The target was the flagellar secretion chaperone FliS, from Bacillota.

Target sequence: MVQSGANAYMNNSVSTASPQELTLMLYNGAIKFANQGLVELDNKNIEKVNNNLMRVQDIISEFRITLNRDVPIAKEMDKLYEYMIWRLTEANMSKDKAMVEEVIEMLRELRDTWKEAMKLAKTGNKPASGE

Starting nanobody sequence: QVQLQESGGGLVQAGGSLRLSCAASAAIDSLPSVGWYRQAPGKERAAAAAAIFDGSTRAADSVKGRFTISRDNAKNTVYLQMNSLKPEDTAVYYCAAFSVVDDQRRYWGQGTQVTVSS

In silico complex, binder last:
């Protein structure tokens, strides 16, 4: 009974989420974990830095797996994702905040671009190709 | 937390077929992707096939046309039908799922060995 009610609540929340909204949630999650990584760098907690940066890499890897390779820009997006994963590995090895901050900025730009594309799709306007 | 349990691995002759199953403990509706990775001896783990939330699928070029992924949402189970198997397909196959609702991370099964003999 209780488990059934909780499952119904969770299913309703997920089944109404569009793929675009899921993508936005993932961008926000990646930014959150990267910022937590910065906090743990300040705390000098090497294990928590590693764990948080690996969570960012997991999310970016999900972007790579779900990427629609039939879209012309997919190769460029995949290269960008590959760079961010590599940069986070470098940041984790060197414990360099600036490298993490670079990836955060890239994630924020992608998220904001995604938000704008979602707004244009709702108004019937298609964004110009590019991203 | 999502728990994944693979089954269906084993030894098979080249040219044969095998079907892998992966049972998930959580509603797969919350998973932007569910799929299969493989790790051959001495190689890095690489994606083989994935079923995407929007109903589409992805497959590595090396398995396109031979591997078919499907899911049964009612059973929270994902299947990988592997046909025309080659010795190069020998690997440990891992089910993997990304969860968004709980904690935004990829969960892994324990892996199942697939061995294709010539």

All structures and outcomes below came from computational prediction of the binding interface, not from measurement.

## Trial 1: positions 101 and 104

Val101Gly + Gln104Phe, both in the binder's CDR3, was computed to be favorable. Gln104 had hydrogen-bonded to the backbone of target Met25, whereas the phenylalanine lay against Met25, Leu26, Gly29, Phe33 and Ile59. Gly101 gave up the valine's packing on target Met10 and only grazed that region. Covering a nonpolar patch with an aromatic ring probably drove the gain, although neither substitution was tested alone. Both were carried forward.

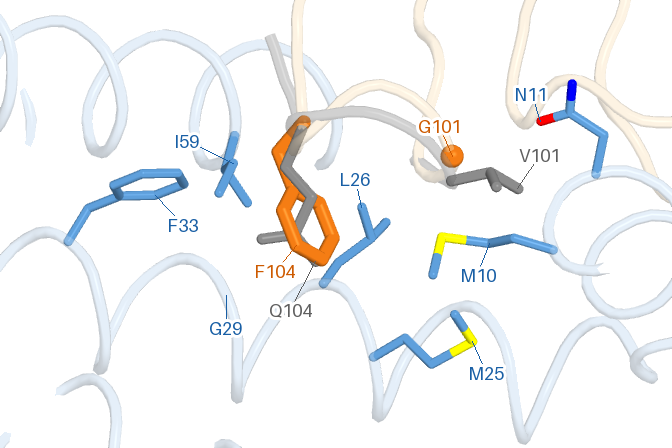
Gln104Phe and Val101Gly, with old side chains in gray, new ones in orange, and target residues including Met10, Met25, Leu26, Phe33 and Ile59 in blue. Each close-up shows one of several predicted models, with close polar atoms joined by dashes; a bond that most other predictions lack is treated as absent in the text.

## Trial 2: positions 32 and 105

Pro32Arg + Arg105Pro was computed to be strongly unfavorable, and the nanobody could not be placed reliably. Pro32 had rested on target Leu22 and Glu62, and Arg105 on target Arg55 despite their like charges. A charge beside leucine or a proline constraining CDR3 could have been responsible, but there were no dependable new contacts to check.

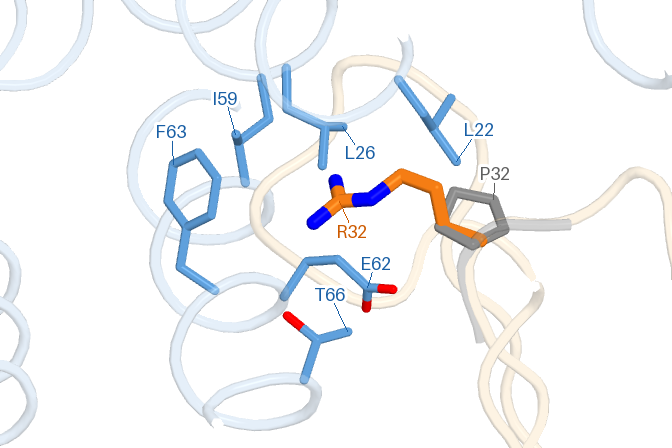
Pro32Arg, laid onto the earlier design's pose, near target Leu22, Leu26, Glu62 and Thr66.

## Trial 3: positions 32 and 53

For Pro32Tyr + Phe53Tyr, the computed effect was strongly favorable. Tyr32 in CDR1 kept the proline's contacts with target Leu22 and Glu62 and also reached Leu26. Tyr53 in CDR2 stayed on target Pro19 and Leu22 but left Ala17. Among other adjustments, binder Ala47 met target Ile65, while binder Ser33 lost its backbone hydrogen bond to target Glu62. Fuller coverage of the leucines was a plausible explanation, though the credit belonged to the pair. Both entered the best design so far.

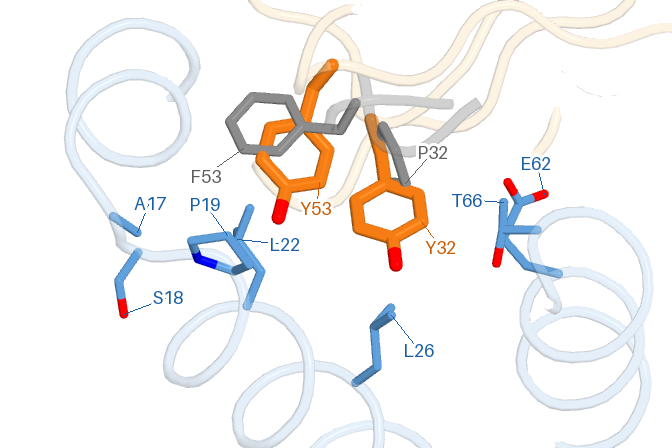
Pro32Tyr and Phe53Tyr beside target Pro19, Leu22, Leu26 and Glu62.

## Trial 4: positions 58 and 106

With Arg58Ile + Arg106His, the computed result was highly unfavorable and no trustworthy complex emerged. Binder Arg58 had hydrogen-bonded to the backbone of target Thr66 and Leu67. Arg106 had bonded to the backbone of target Asp58 and formed a salt bridge with target Glu62. An isoleucine side chain cannot donate hydrogen bonds, and histidine is shorter than arginine and mostly neutral, so two polar anchors were probably removed at once.

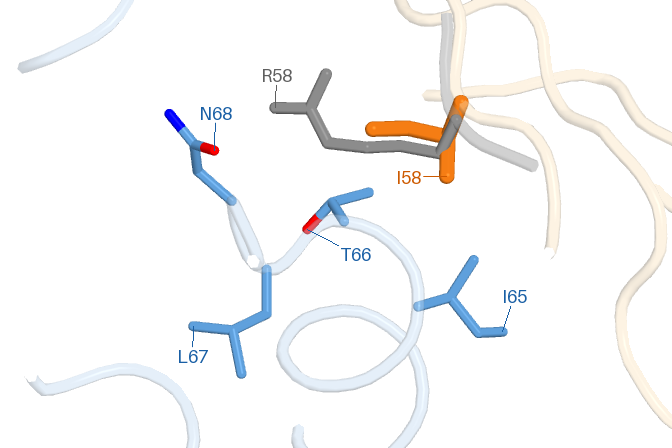
Arg58Ile with target Ile65, Thr66, Leu67 and Asn68.

## Trial 5: positions 98 and 99

Phe98Ile + Ser99Ile was computed to be markedly unfavorable. Phe98 had spanned target Leu26, Ile59 and Glu62, but isoleucine retained only Glu62, and the binder shifted. Ser99 had merely brushed target Asn11, and Ile99 found no consistent partner. Losing the ring's reach into the nonpolar patch seemed the likelier cause, although adjacent branched residues might also have distorted the loop.

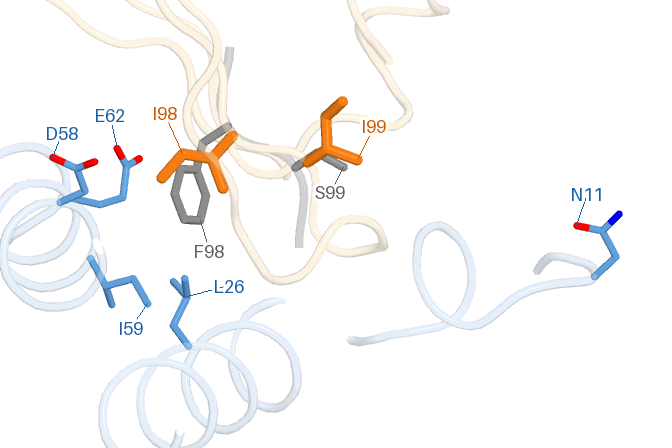
Phe98Ile and Ser99Ile with target Asn11, Leu26, Ile59 and Glu62.

## Trial 6: positions 33 and 106

Ser33Thr + Arg106Lys gave a favorable computed result. Thr33 preserved the serine's hydrogen bond to target Glu62 and added contact with Ile65, presumably through its extra methyl group. Lys106 kept the salt bridge to target Glu62 and lay against Asp58 in place of bonding to its backbone. These conservative substitutions thus retained both polar links to the glutamate, and both were kept without their contributions being separated.

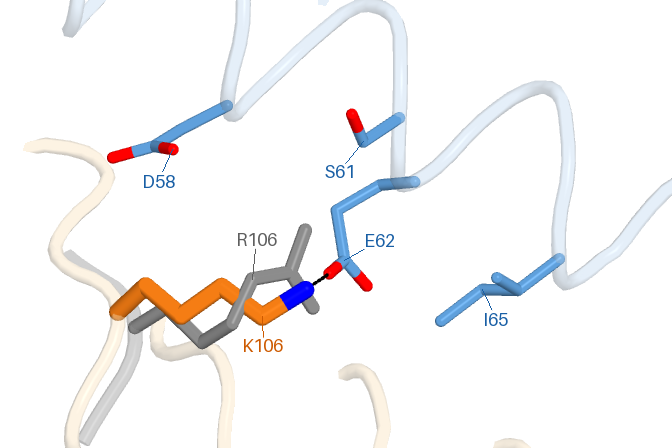
Arg106Lys beside target Asp58, Ser61, Glu62 and Ile65.

## Trial 7: positions 98 and 100

The effect of Phe98Ile + Val100Trp was computed to be strongly unfavorable. Ile98 lost touch with target Leu26, while Trp100 reached it and kept the valine's contact with Leu22. Meanwhile binder Phe104 came off target Ile59, and binder Lys106 lost its salt bridge to target Glu62. Bulk at position 100 apparently could not stand in for the ring at 98, and it may have displaced its neighbors.

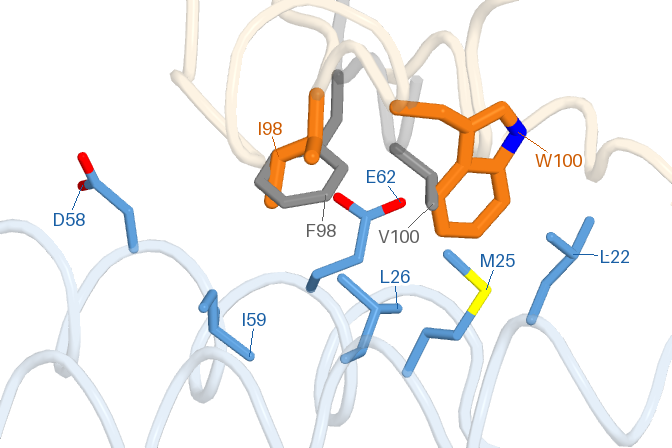
Phe98Ile and Val100Trp among target Leu22, Leu26, Ile59 and Glu62.

## Trial 8: positions 33 and 106

Thr33Arg + Lys106Tyr was computed to be unfavorable by a wide margin. The two positions traded roles at target Glu62: Arg33 replaced a hydrogen bond with a salt bridge, and Tyr106 did the reverse. Binder Tyr37 also lost its packing against target Ile65, as did binder Arg58 against target Thr66. The larger side chains may have crowded this edge of the interface, at a cost that the relocated salt bridge did not repay.

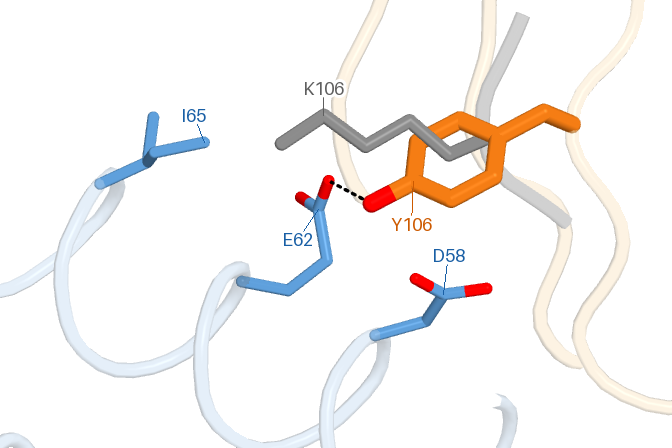
Lys106Tyr with target Asp58, Glu62 and Ile65.

## Trial 9: positions 33 and 105

For Thr33Phe + Arg105Gly, the computed outcome was very unfavorable. The binder adopted a different pose: position 33 left target Glu62 and Ile65 for Thr113 and Ala117, and position 105 left target Arg55 to skim Glu109. These contacts suggested that the original fit had been disrupted, perhaps because a bulky ring replaced a small hydrogen-bond donor or because glycine loosened CDR3.

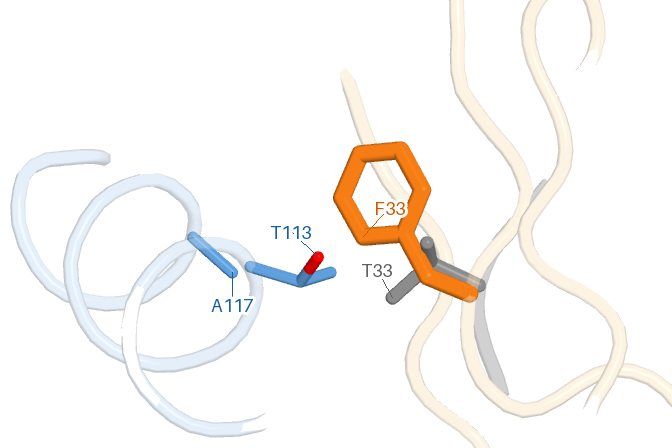
Thr33Phe near target Thr113 and Ala117, with the old binder laid onto the new pose.

## Trial 10: positions 53 and 106

Tyr53Thr + Lys106Arg was computed to be about neutral and was not adopted. Threonine surrendered the tyrosine's packing on target Pro19 and Leu22, although binder Asp54 picked up the Pro19 contact. Arg106 formed salt bridges with both target Asp58 and Glu62, where lysine had bridged only the latter, and regained the backbone hydrogen bond. Gains and losses may have canceled, or both may have been small.

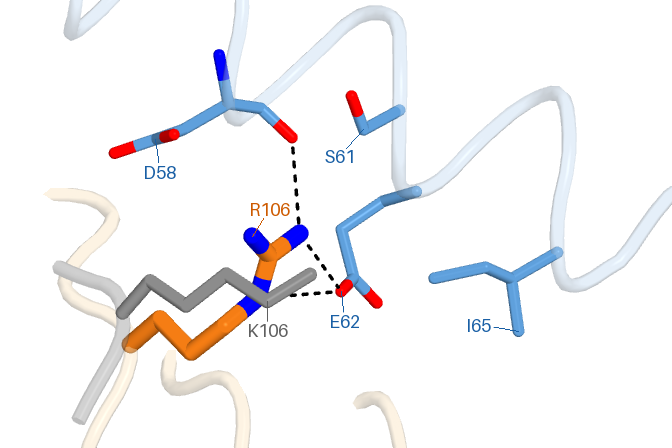
Lys106Arg facing target Asp58, Ser61, Glu62 and Ile65.

## Trial 11: positions 53 and 103

Tyr53Met + Asp103Tyr made essentially no computed difference, leaving the best design so far unchanged. Met53 lost target Pro19 and scarcely reached Leu22. Tyr103 kept a backbone hydrogen bond to target Arg55 but lost the aspartate's salt bridges with Lys32 and Arg55. The contacts did not explain why these losses were tolerated, though salt bridges can contribute little when water competes for the charges.

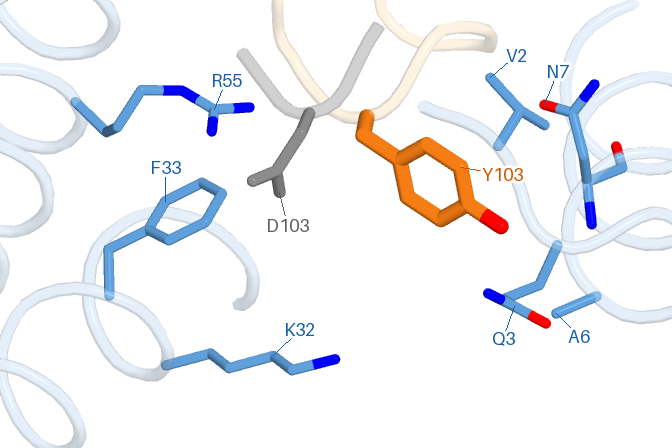
Asp103Tyr with target residues including Lys32, Phe33 and Arg55.

## Trial 12: positions 100 and 105

Val100Ile + Arg105Pro was computed to be strongly unfavorable, with no reliable binding pose. Val100 had touched target Leu22, and Arg105 had lain along target Arg55. The first substitution added only one carbon, whereas proline removes a backbone hydrogen-bond donor and restricts loop shape. Its presence in trial 2, which ended the same way, made proline the stronger suspect.

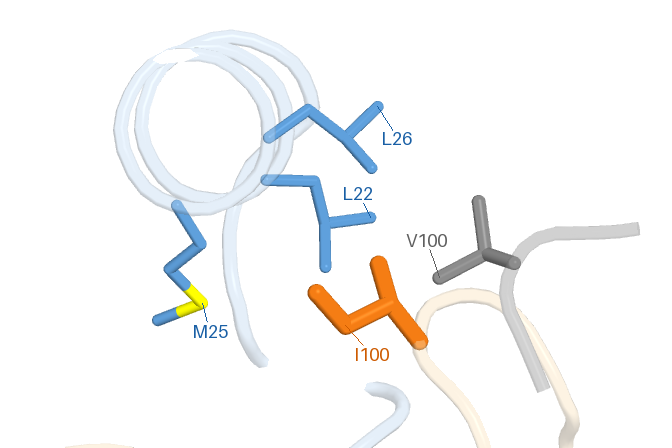
Val100Ile near target Leu22, Met25 and Leu26.

## Trial 13: positions 32, 58 and 98

Combining Tyr32His + Arg58Asn + Phe98Glu was computed to be highly unfavorable and left the binder's placement uncertain. Tyr32 and Phe98 had together covered target Leu22, Leu26 and Ile59, and binder Arg58 had reached the backbone of target Thr66 and Leu67. In that pose, Glu98 would have put a negative charge against nonpolar residues and beside target Glu62. Any of the three substitutions could have contributed.

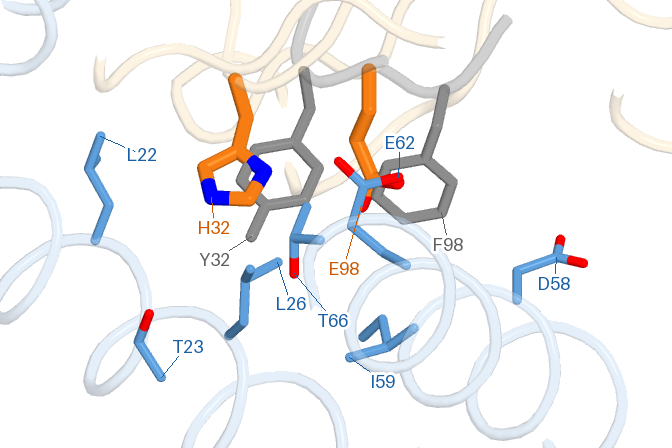
Tyr32His and Phe98Glu with target Leu22, Leu26, Ile59 and Glu62.

## Trial 14: positions 53 and 106

Tyr53Phe + Lys106Tyr had an unfavorable computed effect. Phe53 covered target Pro19 and Leu22 just as tyrosine had. Tyr106 stayed against target Asp58 but exchanged the salt bridge with Glu62 for packing and a hydrogen bond, and binder Thr33 lost target Ile65. With the contacts at 53 unchanged, the missing positive charge at 106 was the likelier cause, consistent with trial 8.

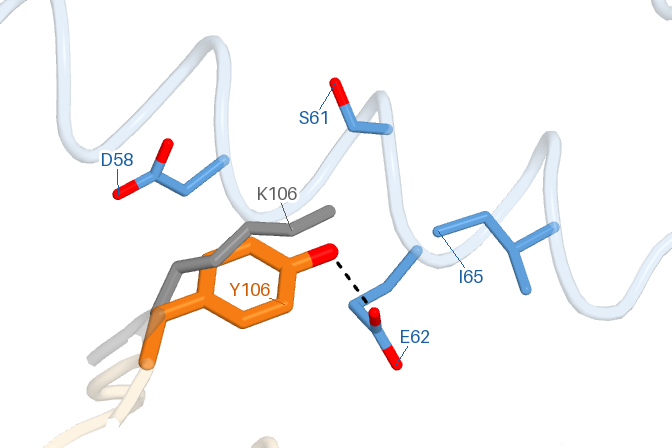
Lys106Tyr beside target Asp58, Ser61, Glu62 and Ile65.

## Trial 15: positions 98 and 104

Phe98His + Phe104Leu was computed to be unfavorable. His98 held target Leu26 and Glu62 but lost Ile59. Leu104 retained target Gly29 and Phe33 while giving up Met25, Leu26 and Ile59. Binder Tyr32 gained a hydrogen bond to target Thr23, but this apparently did not make up for thinner coverage of the nonpolar patch.

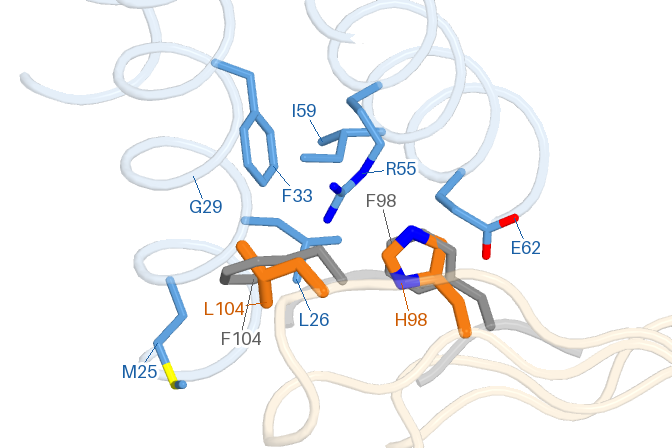
Phe104Leu and Phe98His among target Met25, Leu26, Gly29, Phe33, Ile59 and Glu62.

## Trial 16: positions 53, 100 and 106

With Tyr53Ile + Val100Ile + Lys106Arg, the computed change was favorable, and all three were carried forward. Where valine had met only target Leu22, Ile100 also reached Val14, Met25 and Leu26. Arg106 added a salt bridge and a backbone hydrogen bond with target Asp58, and binder Lys64 paired with target Asp70. Ile53 left target Pro19 and only grazed Leu22. Similar substitutions at 53 and 106 had been neutral in trial 10, which pointed to Ile100 without isolating it.

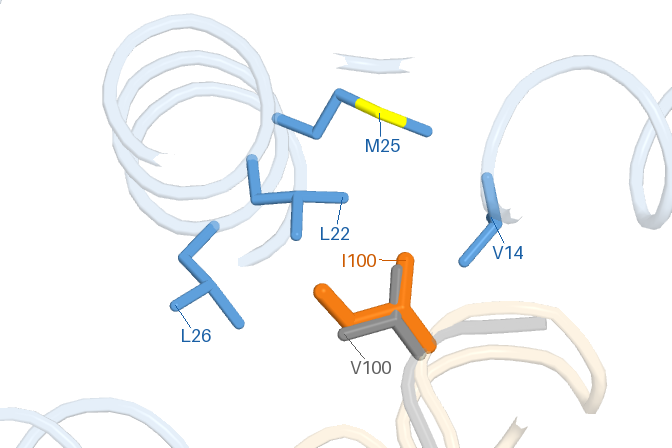
Val100Ile with target Val14, Leu22, Met25 and Leu26.

## Trial 17: positions 52 and 100

Ile52Trp + Ile100Leu was computed to be strongly unfavorable. Trp52 kept the contact with target Thr66, hydrogen-bonded to it and reached Ile65, but binder Tyr32, Tyr37 and Arg58 lost packing on target Thr66, Ile65 and Leu67, respectively. Leu100 held target Val14 and Leu26 but lost Leu22 and Met25. Tryptophan may have pushed its neighbors away, and leucine's different branching may have fitted less closely.

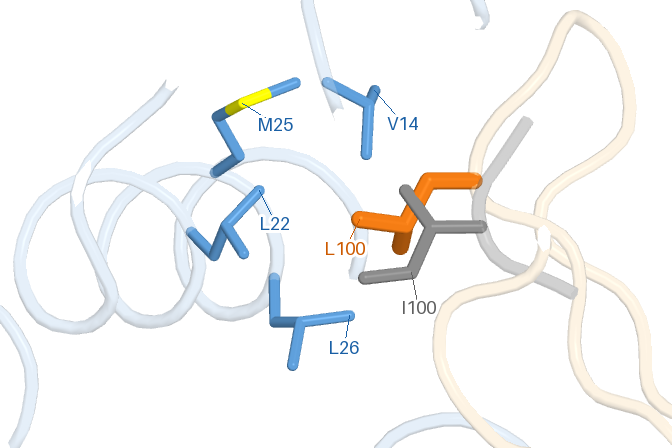
Ile100Leu with target Val14, Leu22, Met25 and Leu26.

## The resulting design

The best design overall came from trial 16 and differed from the start by Pro32Tyr + Ser33Thr + Phe53Ile + Val100Ile + Val101Gly + Gln104Phe. Together these were computed to be strongly favorable, and the interface was predicted with confidence.

Final sequence: QVQLQESGGGLVQAGGSLRLSCAASAAIDSLYTVGWYRQAPGKERAAAAAAIIDGSTRAADSVKGRFTISRDNAKNTVYLQMNSLKPEDTAVYYCAAFSIGDDFRRYWGQGTQVTVSS

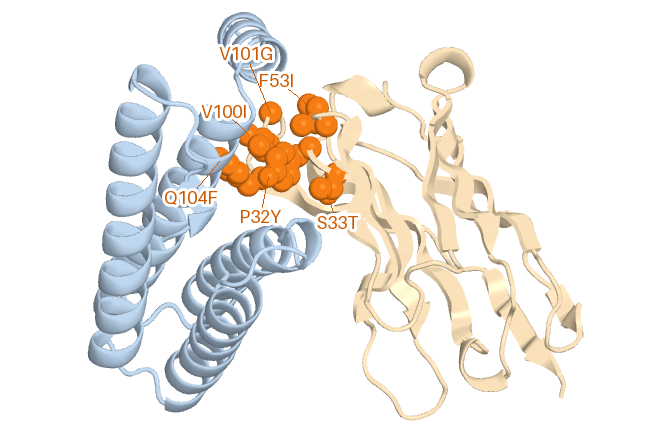
The whole final complex, with the target in pale blue, the binder in pale orange and side chains that differ from the start as orange spheres.

## What the predictions favored

Because substitutions always came in groups, the preferences at single positions remained inferences. The predictions favored broad nonpolar coverage of target Leu22, Met25, Leu26, Phe33 and Ile59. The binder supplied this with aromatic rings at Tyr32, Phe98 and Phe104 and a branched chain at Ile100, all meeting at target Leu26.

Beside that patch, they favored a small hydroxyl-bearing residue at binder position 33 and lysine or arginine at 106, both engaging target Glu62. Binder Arg58 held the backbone of target Thr66 and Leu67, with binder Tyr37, Ala47 and Ile52 packed nearby. Binder position 53 accepted varied side chains, and 103 tolerated losing its charge in the one trial that changed it.

The predictions disfavored designs with smaller or more polar residues at binder positions 98 and 104, bulky ones at 33 or 52, tryptophan or leucine at 100, or uncharged ones at 58 or 106. They also went against proline or glycine at 105, even though the arginine there sat next to a like charge on the target.